# Mutations in a minibinder against a DUF5642 domain-containing protein

Target, a DUF5642 domain-containing protein from the Mycobacterium avium complex: MAEMLADDEDIEDVTLLAEHQVPGWLQRLDVPPHWQLIDFPDSAEPSLTRMAVRGPLGNGEWQAADTISVFAYTGWPAFYDVFQSADRTLRGLNAAGIAVRVLPVPPVQRTAAIRSIGSAAIGERNVWVEQTHYVAGSEQPQASRLIVHTILVEATSRPRFAEDVNRLSNAVYQGFVGTLANECSNG

Starting minibinder, 63 residues: MRRRRRRRSFRRILSVAAKYQAKEILRYIKRFSGSGGDTSKFFIDFLEFVFPFFYRAYTNFFS

Predicted structure:
């Protein structure tokens, strides 16, 4: 399994950011009450993806999850390519009710925030999915950034966690927008 | 004659990103499997459930 995922072409153009390269505001994001960050207190190996889970401990049931990963790459894709690709994960899961929204961002070149939602069966469970792609392109090699923020909620629990989902999604959105606003004032 | 570029398709960028996310989830599964206990089993069950989500995002690059 793991060896089939170790492909050399993945390293040339797209890389997962090391923990010290991830903006501090992402690392300091809080989670709502009763969510738990997945962490290894004695680990010498830092996590490259932030993950949090909501659910009862000890009974084997989770109800919701939140993941954030940040990538560097070379290039700046056209907006339509980003928009048309944003729901590819959901389509691959045969999700129902797919909706895609463009989120407003400051007028910085080659930036976008595109949010996709849908519901899919994963295993025996129906899961509501929100996945947002935050894109900031650069002319410098390896300086373009992609934040992938995925929220998964077991479908019968979705109404109960609506406020948590909004809080989680808005925190990343506001942080991204704030980064762009600071870019305009640094001079 | 340098073509830059490449990068021509955001789908490819997303496919590679999904592959890295799947690899990270496998690393967590291996880490929790070494720990044992009820908390570790809960996280392993969760991680094994979400792994297909990111792995299928990667493989859809070829469909």
């Amino acid at each position: 399994m793991a060896e089939m995922l170790a492909d050399d072409e993945d390293i040339e153009d797209v890389t997962l950011l090391a923990e010290h390269q991830v903006p501090g505001w992402l690392q300091r994001l809080d989670v709502p009450p009763h969510w738990q960050l997945i962490d290894f207190p004695d680990s010498a190996e830092p996590s490259l993806t932030r993950m949090a889970v909501r659910g009862p401990l000890g009974n084997g049931e989770w109800q919701a999850a939140d993941t954030i990963s940040v990538f560097a790459y070379t290039g700046w894709p056209a907006f339509y390519d980003v928009f048309q690709s944003a729901d590819r994960t959901l389509r691959g899961l045969n999700a129902a009710g797919i909706a895609v929204r463009v989120l407003p961002v400051p007028p910085v070149q080659r930036t976008a925030a595109i949010r996709s939602i849908g519901s899919a069966a994963i295993g025996e469970r129906n899961v509501w999915v929100e996945q947002t792609h935050y894109v900031a392109g650069s002319e410098q090699p390896q300086a373009s950034r992609l934040i992938v923020h995925t929220i998964l909620v077991e479908a019968t629990s979705r109404p109960r966690f609506a406020e948590d989902v909004n809080r989680l999604s808005n925190a990343v959105y506001q942080g991204f927008v704030g980064t762009l606003a600071n870019e305009c004032s640094n001079g | 004659m340098r073509r830059r570029r490449r990068r021509r398709s955001f789908r490819r960028i997303l496919s590679v990103a999904a592959k890295y996310q799947a690899k990270e989830i496998l690393r967590y599964i291996k880490r929790f499997s070494g720990s044992g206990g009820d908390t570790s089993k809960f996280f392993i069950d969760f991680l094994e459930f979400v792994f297909p989500f990111f792995y299928r995002a990667y493989t859809n690059f070829f469909s």

The site was a largely hydrophobic sheet on the target, bordered by helices and loops. The binder's first helix lay across it, with F10 beside target V82 and V135, and A17, Y20 and Q21 against target F71. The second helix presented F42, F46, F49 and F53 to a surface including target V53, W62, I122 and L152.

All structures and changes in binding were computed by a model that rated each variant's interface, and none was measured.

## F10N/R12H/Q21W

The mutant F10N/R12H/Q21W was predicted to bind much more weakly than the starting design, and could not be placed reliably. Binder F10 had nestled among target P77, V82, V135 and L146, R12 had formed a salt bridge with target E9, and Q21 had lain against target S69 and F71. Lost hydrophobic contact, lost charge or added bulk could each have been responsible.

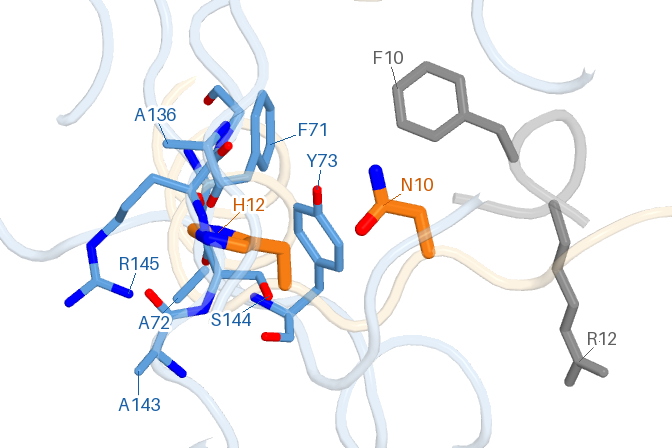
F10N and R12H laid onto the earlier pose near target Y73 and L146, with old side chains gray, new ones orange and target residues blue. In every panel, a dashed line is a polar contact in that particular model; the discussion ignores those that don't recur across predictions.

## F49I

F49I was predicted to be deleterious, leaving the pose uncertain. The binder's phenylalanine had touched target W62, I122, R125 and V127. Isoleucine is also hydrophobic, so this patch probably needed the reach or flat face of a ring.

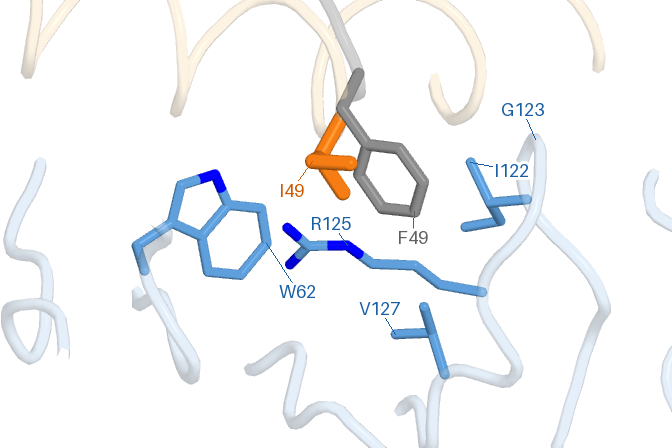
F49I beside target W62, I122, R125 and V127.

## K19R/Q21W/F54M

K19R/Q21W/F54M scored below the starting design and gave no dependable pose. Arginine could in principle have kept the salt bridge from binder K19 to target D10, and binder F54 had only grazed target T67. Crowding by tryptophan near target S69 and F71 was therefore a plausible but unproven cause.

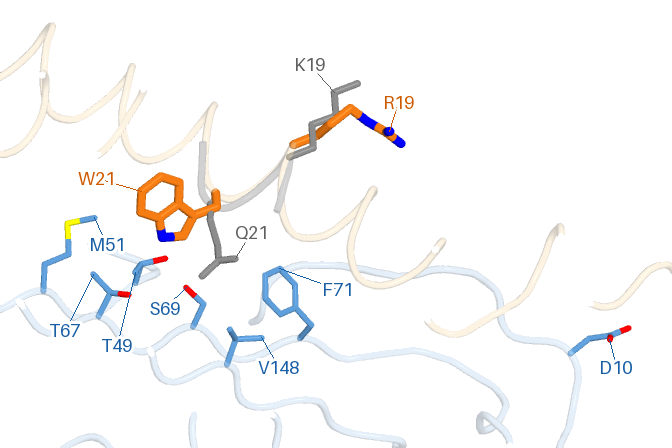
Q21W and K19R with target D10, S69 and F71.

## L14K

With L14K, the design was predicted to bind far more weakly, and its placement became unreliable. Binder L14 had rested against target S85 and H133. Lysine probably brought a charge into a sheltered spot suited to a nonpolar side chain.

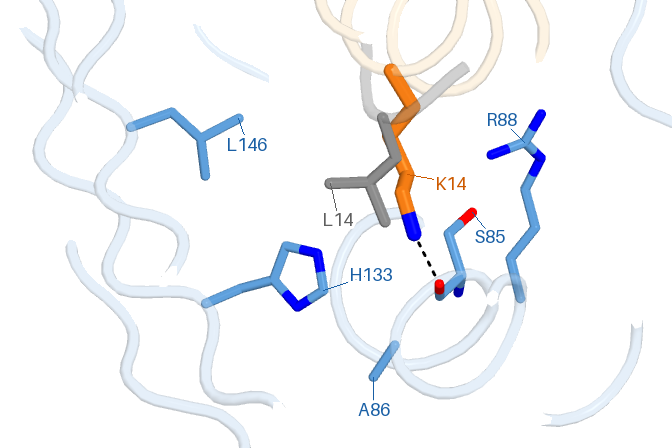
L14K near target S85, R88 and H133.

## F10L/R11V/Y20F

The combination F10L/R11V/Y20F was predicted to be deleterious, with no trustworthy pose. It shrank the binder side chain beside target V82 and V135, removed a positive charge near target R88, and took the hydroxyl off the ring touching target L16 and F71. Their separate effects were unresolved.

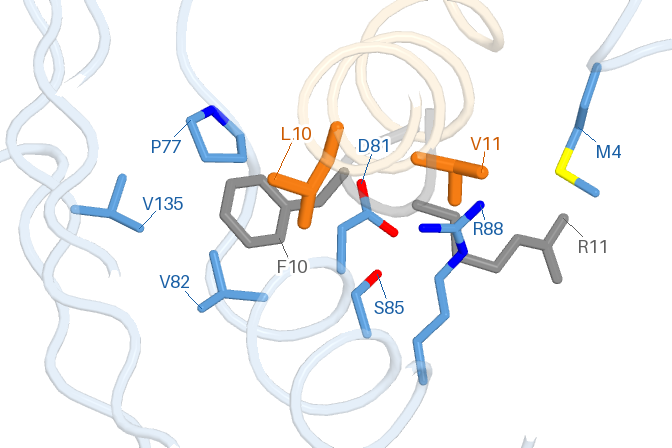
F10L and R11V near target V82, R88 and V135.

## F10T/K19N/F61H

F10T/K19N/F61H scored below the starting design and could not be positioned with confidence. Threonine offered little of binder F10's nonpolar surface, asparagine could not form a salt bridge with target D10, and binder F61 had merely brushed target R88. Every replacement of F10 had accompanied a predicted loss, although always alongside other mutations.

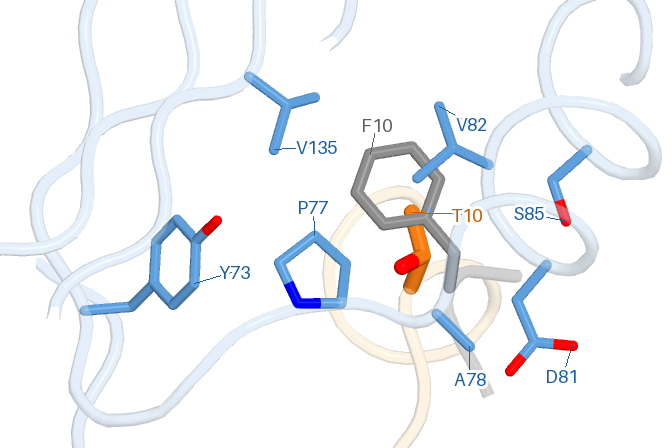
F10T among target P77, D81, V82 and V135.

## Q21E

Q21E was predicted to bind more tightly and became the running best. The binder's glutamate kept the contacts with target S69 and F71 and added a hydrogen bond to S69. A carboxylate is a good acceptor for a serine hydroxyl, which may explain the gain. The pose also shifted, bringing binder Y28 against target L48 and binder E24 against target S47.

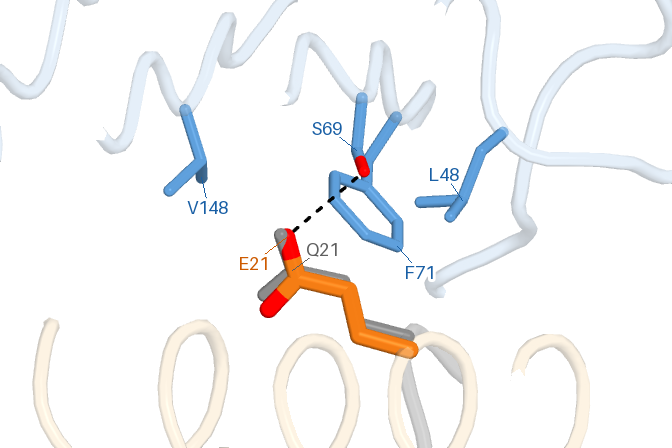
Q21E with target L48, S69 and F71.

## V50I/R56D

V50I/R56D was predicted to be neutral and was not kept. Binder V50 had touched target L152, and R56 had touched target L93, but neither replacement made a consistent contact. In a shifted pose, binder F42 reached target M51, while F10 and Y28 lost their hydrogen bonds to the target.

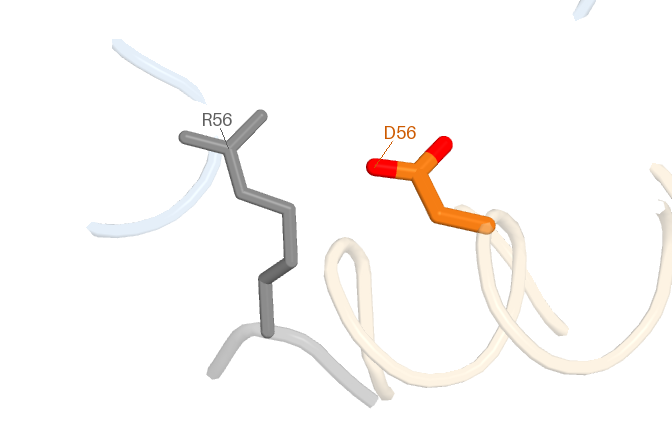
R56D, with the old binder laid onto the new pose and no target residue close enough to draw.

## V50I

V50I alone scored above the running best and was carried forward. The binder's isoleucine kept target L152 and also reached target M51, while binder F43 gained target V53. The extra carbon probably filled nonpolar space over the sheet. By comparison, R56D appeared to have cancelled this benefit in the previous mutant.

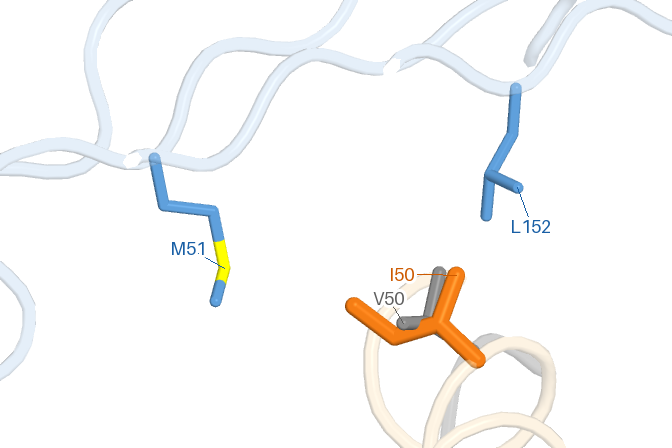
V50I beside target M51 and L152.

## R3A/I13H/R31M

R3A/I13H/R31M was predicted to be strongly deleterious. Binder position 3 remained clear of the target, H13 kept target V14 and Y73 while adding a hydrogen bond to the backbone of target T74, and M31 met target P41. However, binder F10 lost its backbone hydrogen bond to target D81, and F43 and F61 lost contacts. Histidine may have suited its nonpolar neighbours poorly, but the contacts did not explain so large a drop.

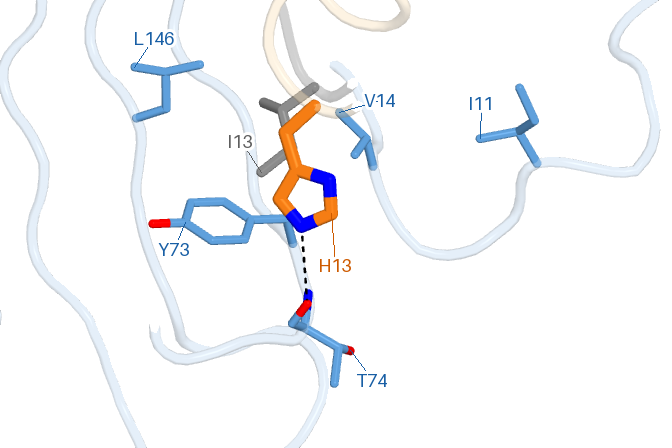
I13H near target V14, Y73 and T74.

## R3T/F42E

R3T/F42E scored about level with the running best and was set aside. Binder position 3 again made no lasting contact. Binder F42 had covered target V53, G55, P56 and W62, whereas glutamate touched only target L57. Binder F43 and F46 also gained L57, perhaps compensating for the missing ring.

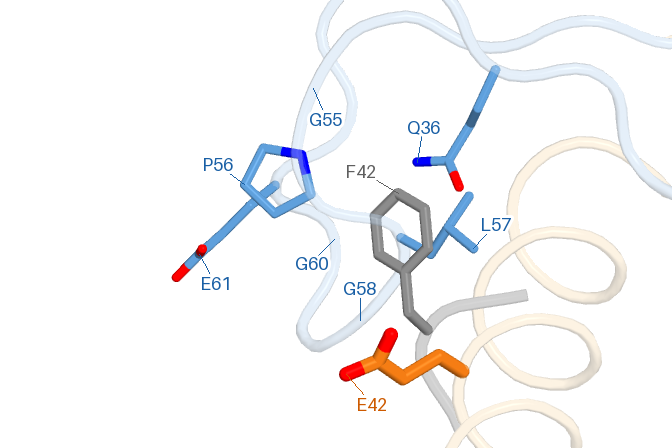
F42E beside target G55, P56, L57 and G58.

## R11Q/E24A

R11Q/E24A was predicted to be beneficial and became the running best. Binder R11 had sat close to target R88, so neutral glutamine plausibly relieved a repulsion. Alanine gave up most of binder E24's contact with target L16, S47 and L48, and may have favored the helix. Neither mutation was tested alone.

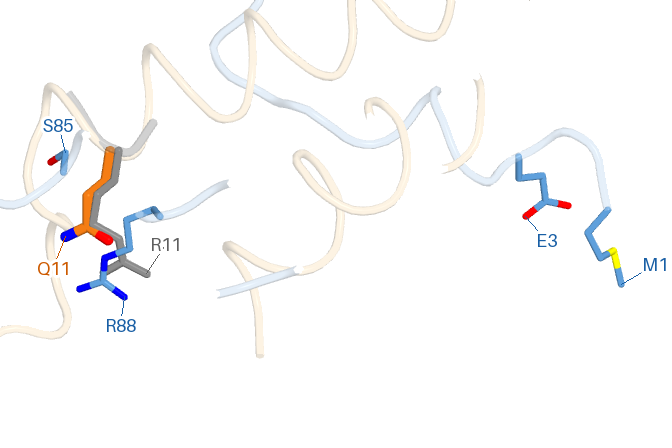
R11Q near target S85 and R88.

## R4P/F42E/N60G

The mutant R4P/F42E/N60G was predicted to bind more tightly and was adopted. Binder position 4 stayed off the interface, and E42, F43 and F46 again met target L57. Binder N60 had hydrogen-bonded to the backbone of target G92, whereas G60 bonded through its own backbone to target R88. Binder R31 gained a salt bridge with target E45. Because F42E had been neutral alongside R3T, the other mutations may have mattered, but none was isolated.

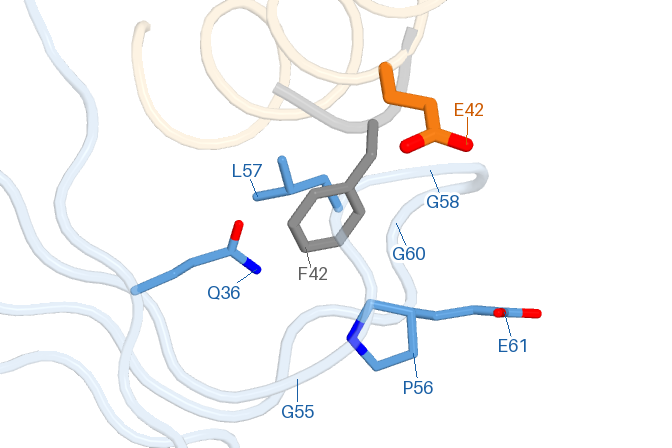
F42E with target P56, L57, G58 and G60.

## G34A

G34A was predicted to be neutral, and the running best stood. Alanine generally favors a helix more than glycine does, but neither engaged the target here. Binder Y20 gained a contact with target I11 to no apparent effect.

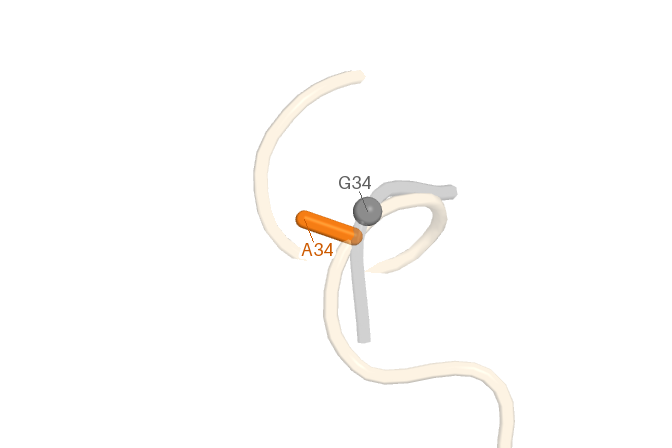
G34A, with no target residue close enough to draw.

## Y28L/G34A/P52L

Y28L/G34A/P52L scored above the running best and was retained. Binder L28 kept target F40 but gave up the tyrosine's contacts with target S47 and L48, including a hydrogen bond. A34 remained away from the target. Binder L52 settled against target I122, which proline had only skimmed, and removing a mid-helix proline may have steadied the second helix. The credit could not be divided among the mutations.

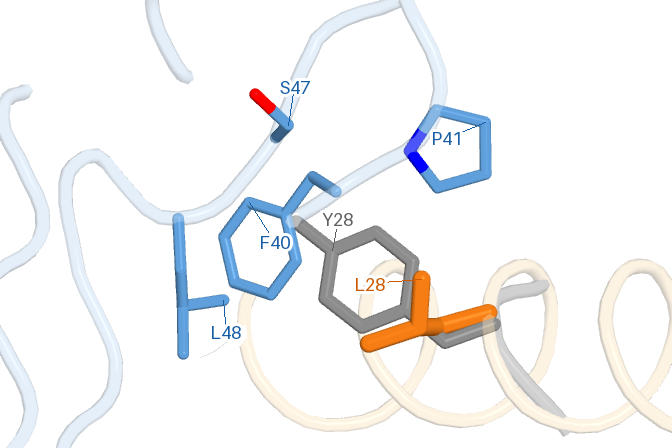
Y28L near target F40, P41, S47 and L48.

## The final design

The best design overall carried R4P/R11Q/Q21E/E24A/Y28L/G34A/F42E/V50I/P52L/N60G. It was predicted to bind much more tightly than the starting design, with a confidently modelled interface.

Final sequence: MRRPRRRRSFQRILSVAAKYEAKAILRLIKRFSASGGDTSKEFIDFLEFIFLFFYRAYTGFFS

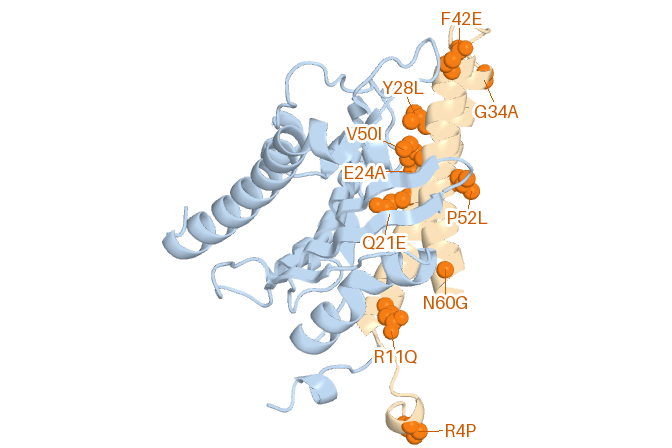
The final complex, with the target pale blue, the binder pale orange and side chains that differ from the start as orange spheres.

## What the target wants from a binder

The predictions favored a hydrophobic face on each binder helix. Single mutations supported an aromatic ring at binder position 49 against target W62 and I122, leucine at 14 beside target H133, and glutamate at 21 bonding to target S69. They also favored isoleucine at 50, although its contacts did not persist in the final model.

Binder F46 and F53 made extensive contacts with the sheet but were never varied. Combined mutants suggested, less firmly, keeping binder F10 beside target V82 and V135, keeping I13 against target V14 and Y73, placing a neutral residue at 11 near target R88, and using leucine at 52 against target I122. The ring at binder position 42 appeared dispensable.

The predictions argued against lysine at binder position 14 and isoleucine at 49 and, more tentatively, against tryptophan at 21, aspartate at 56 and smaller side chains at 10.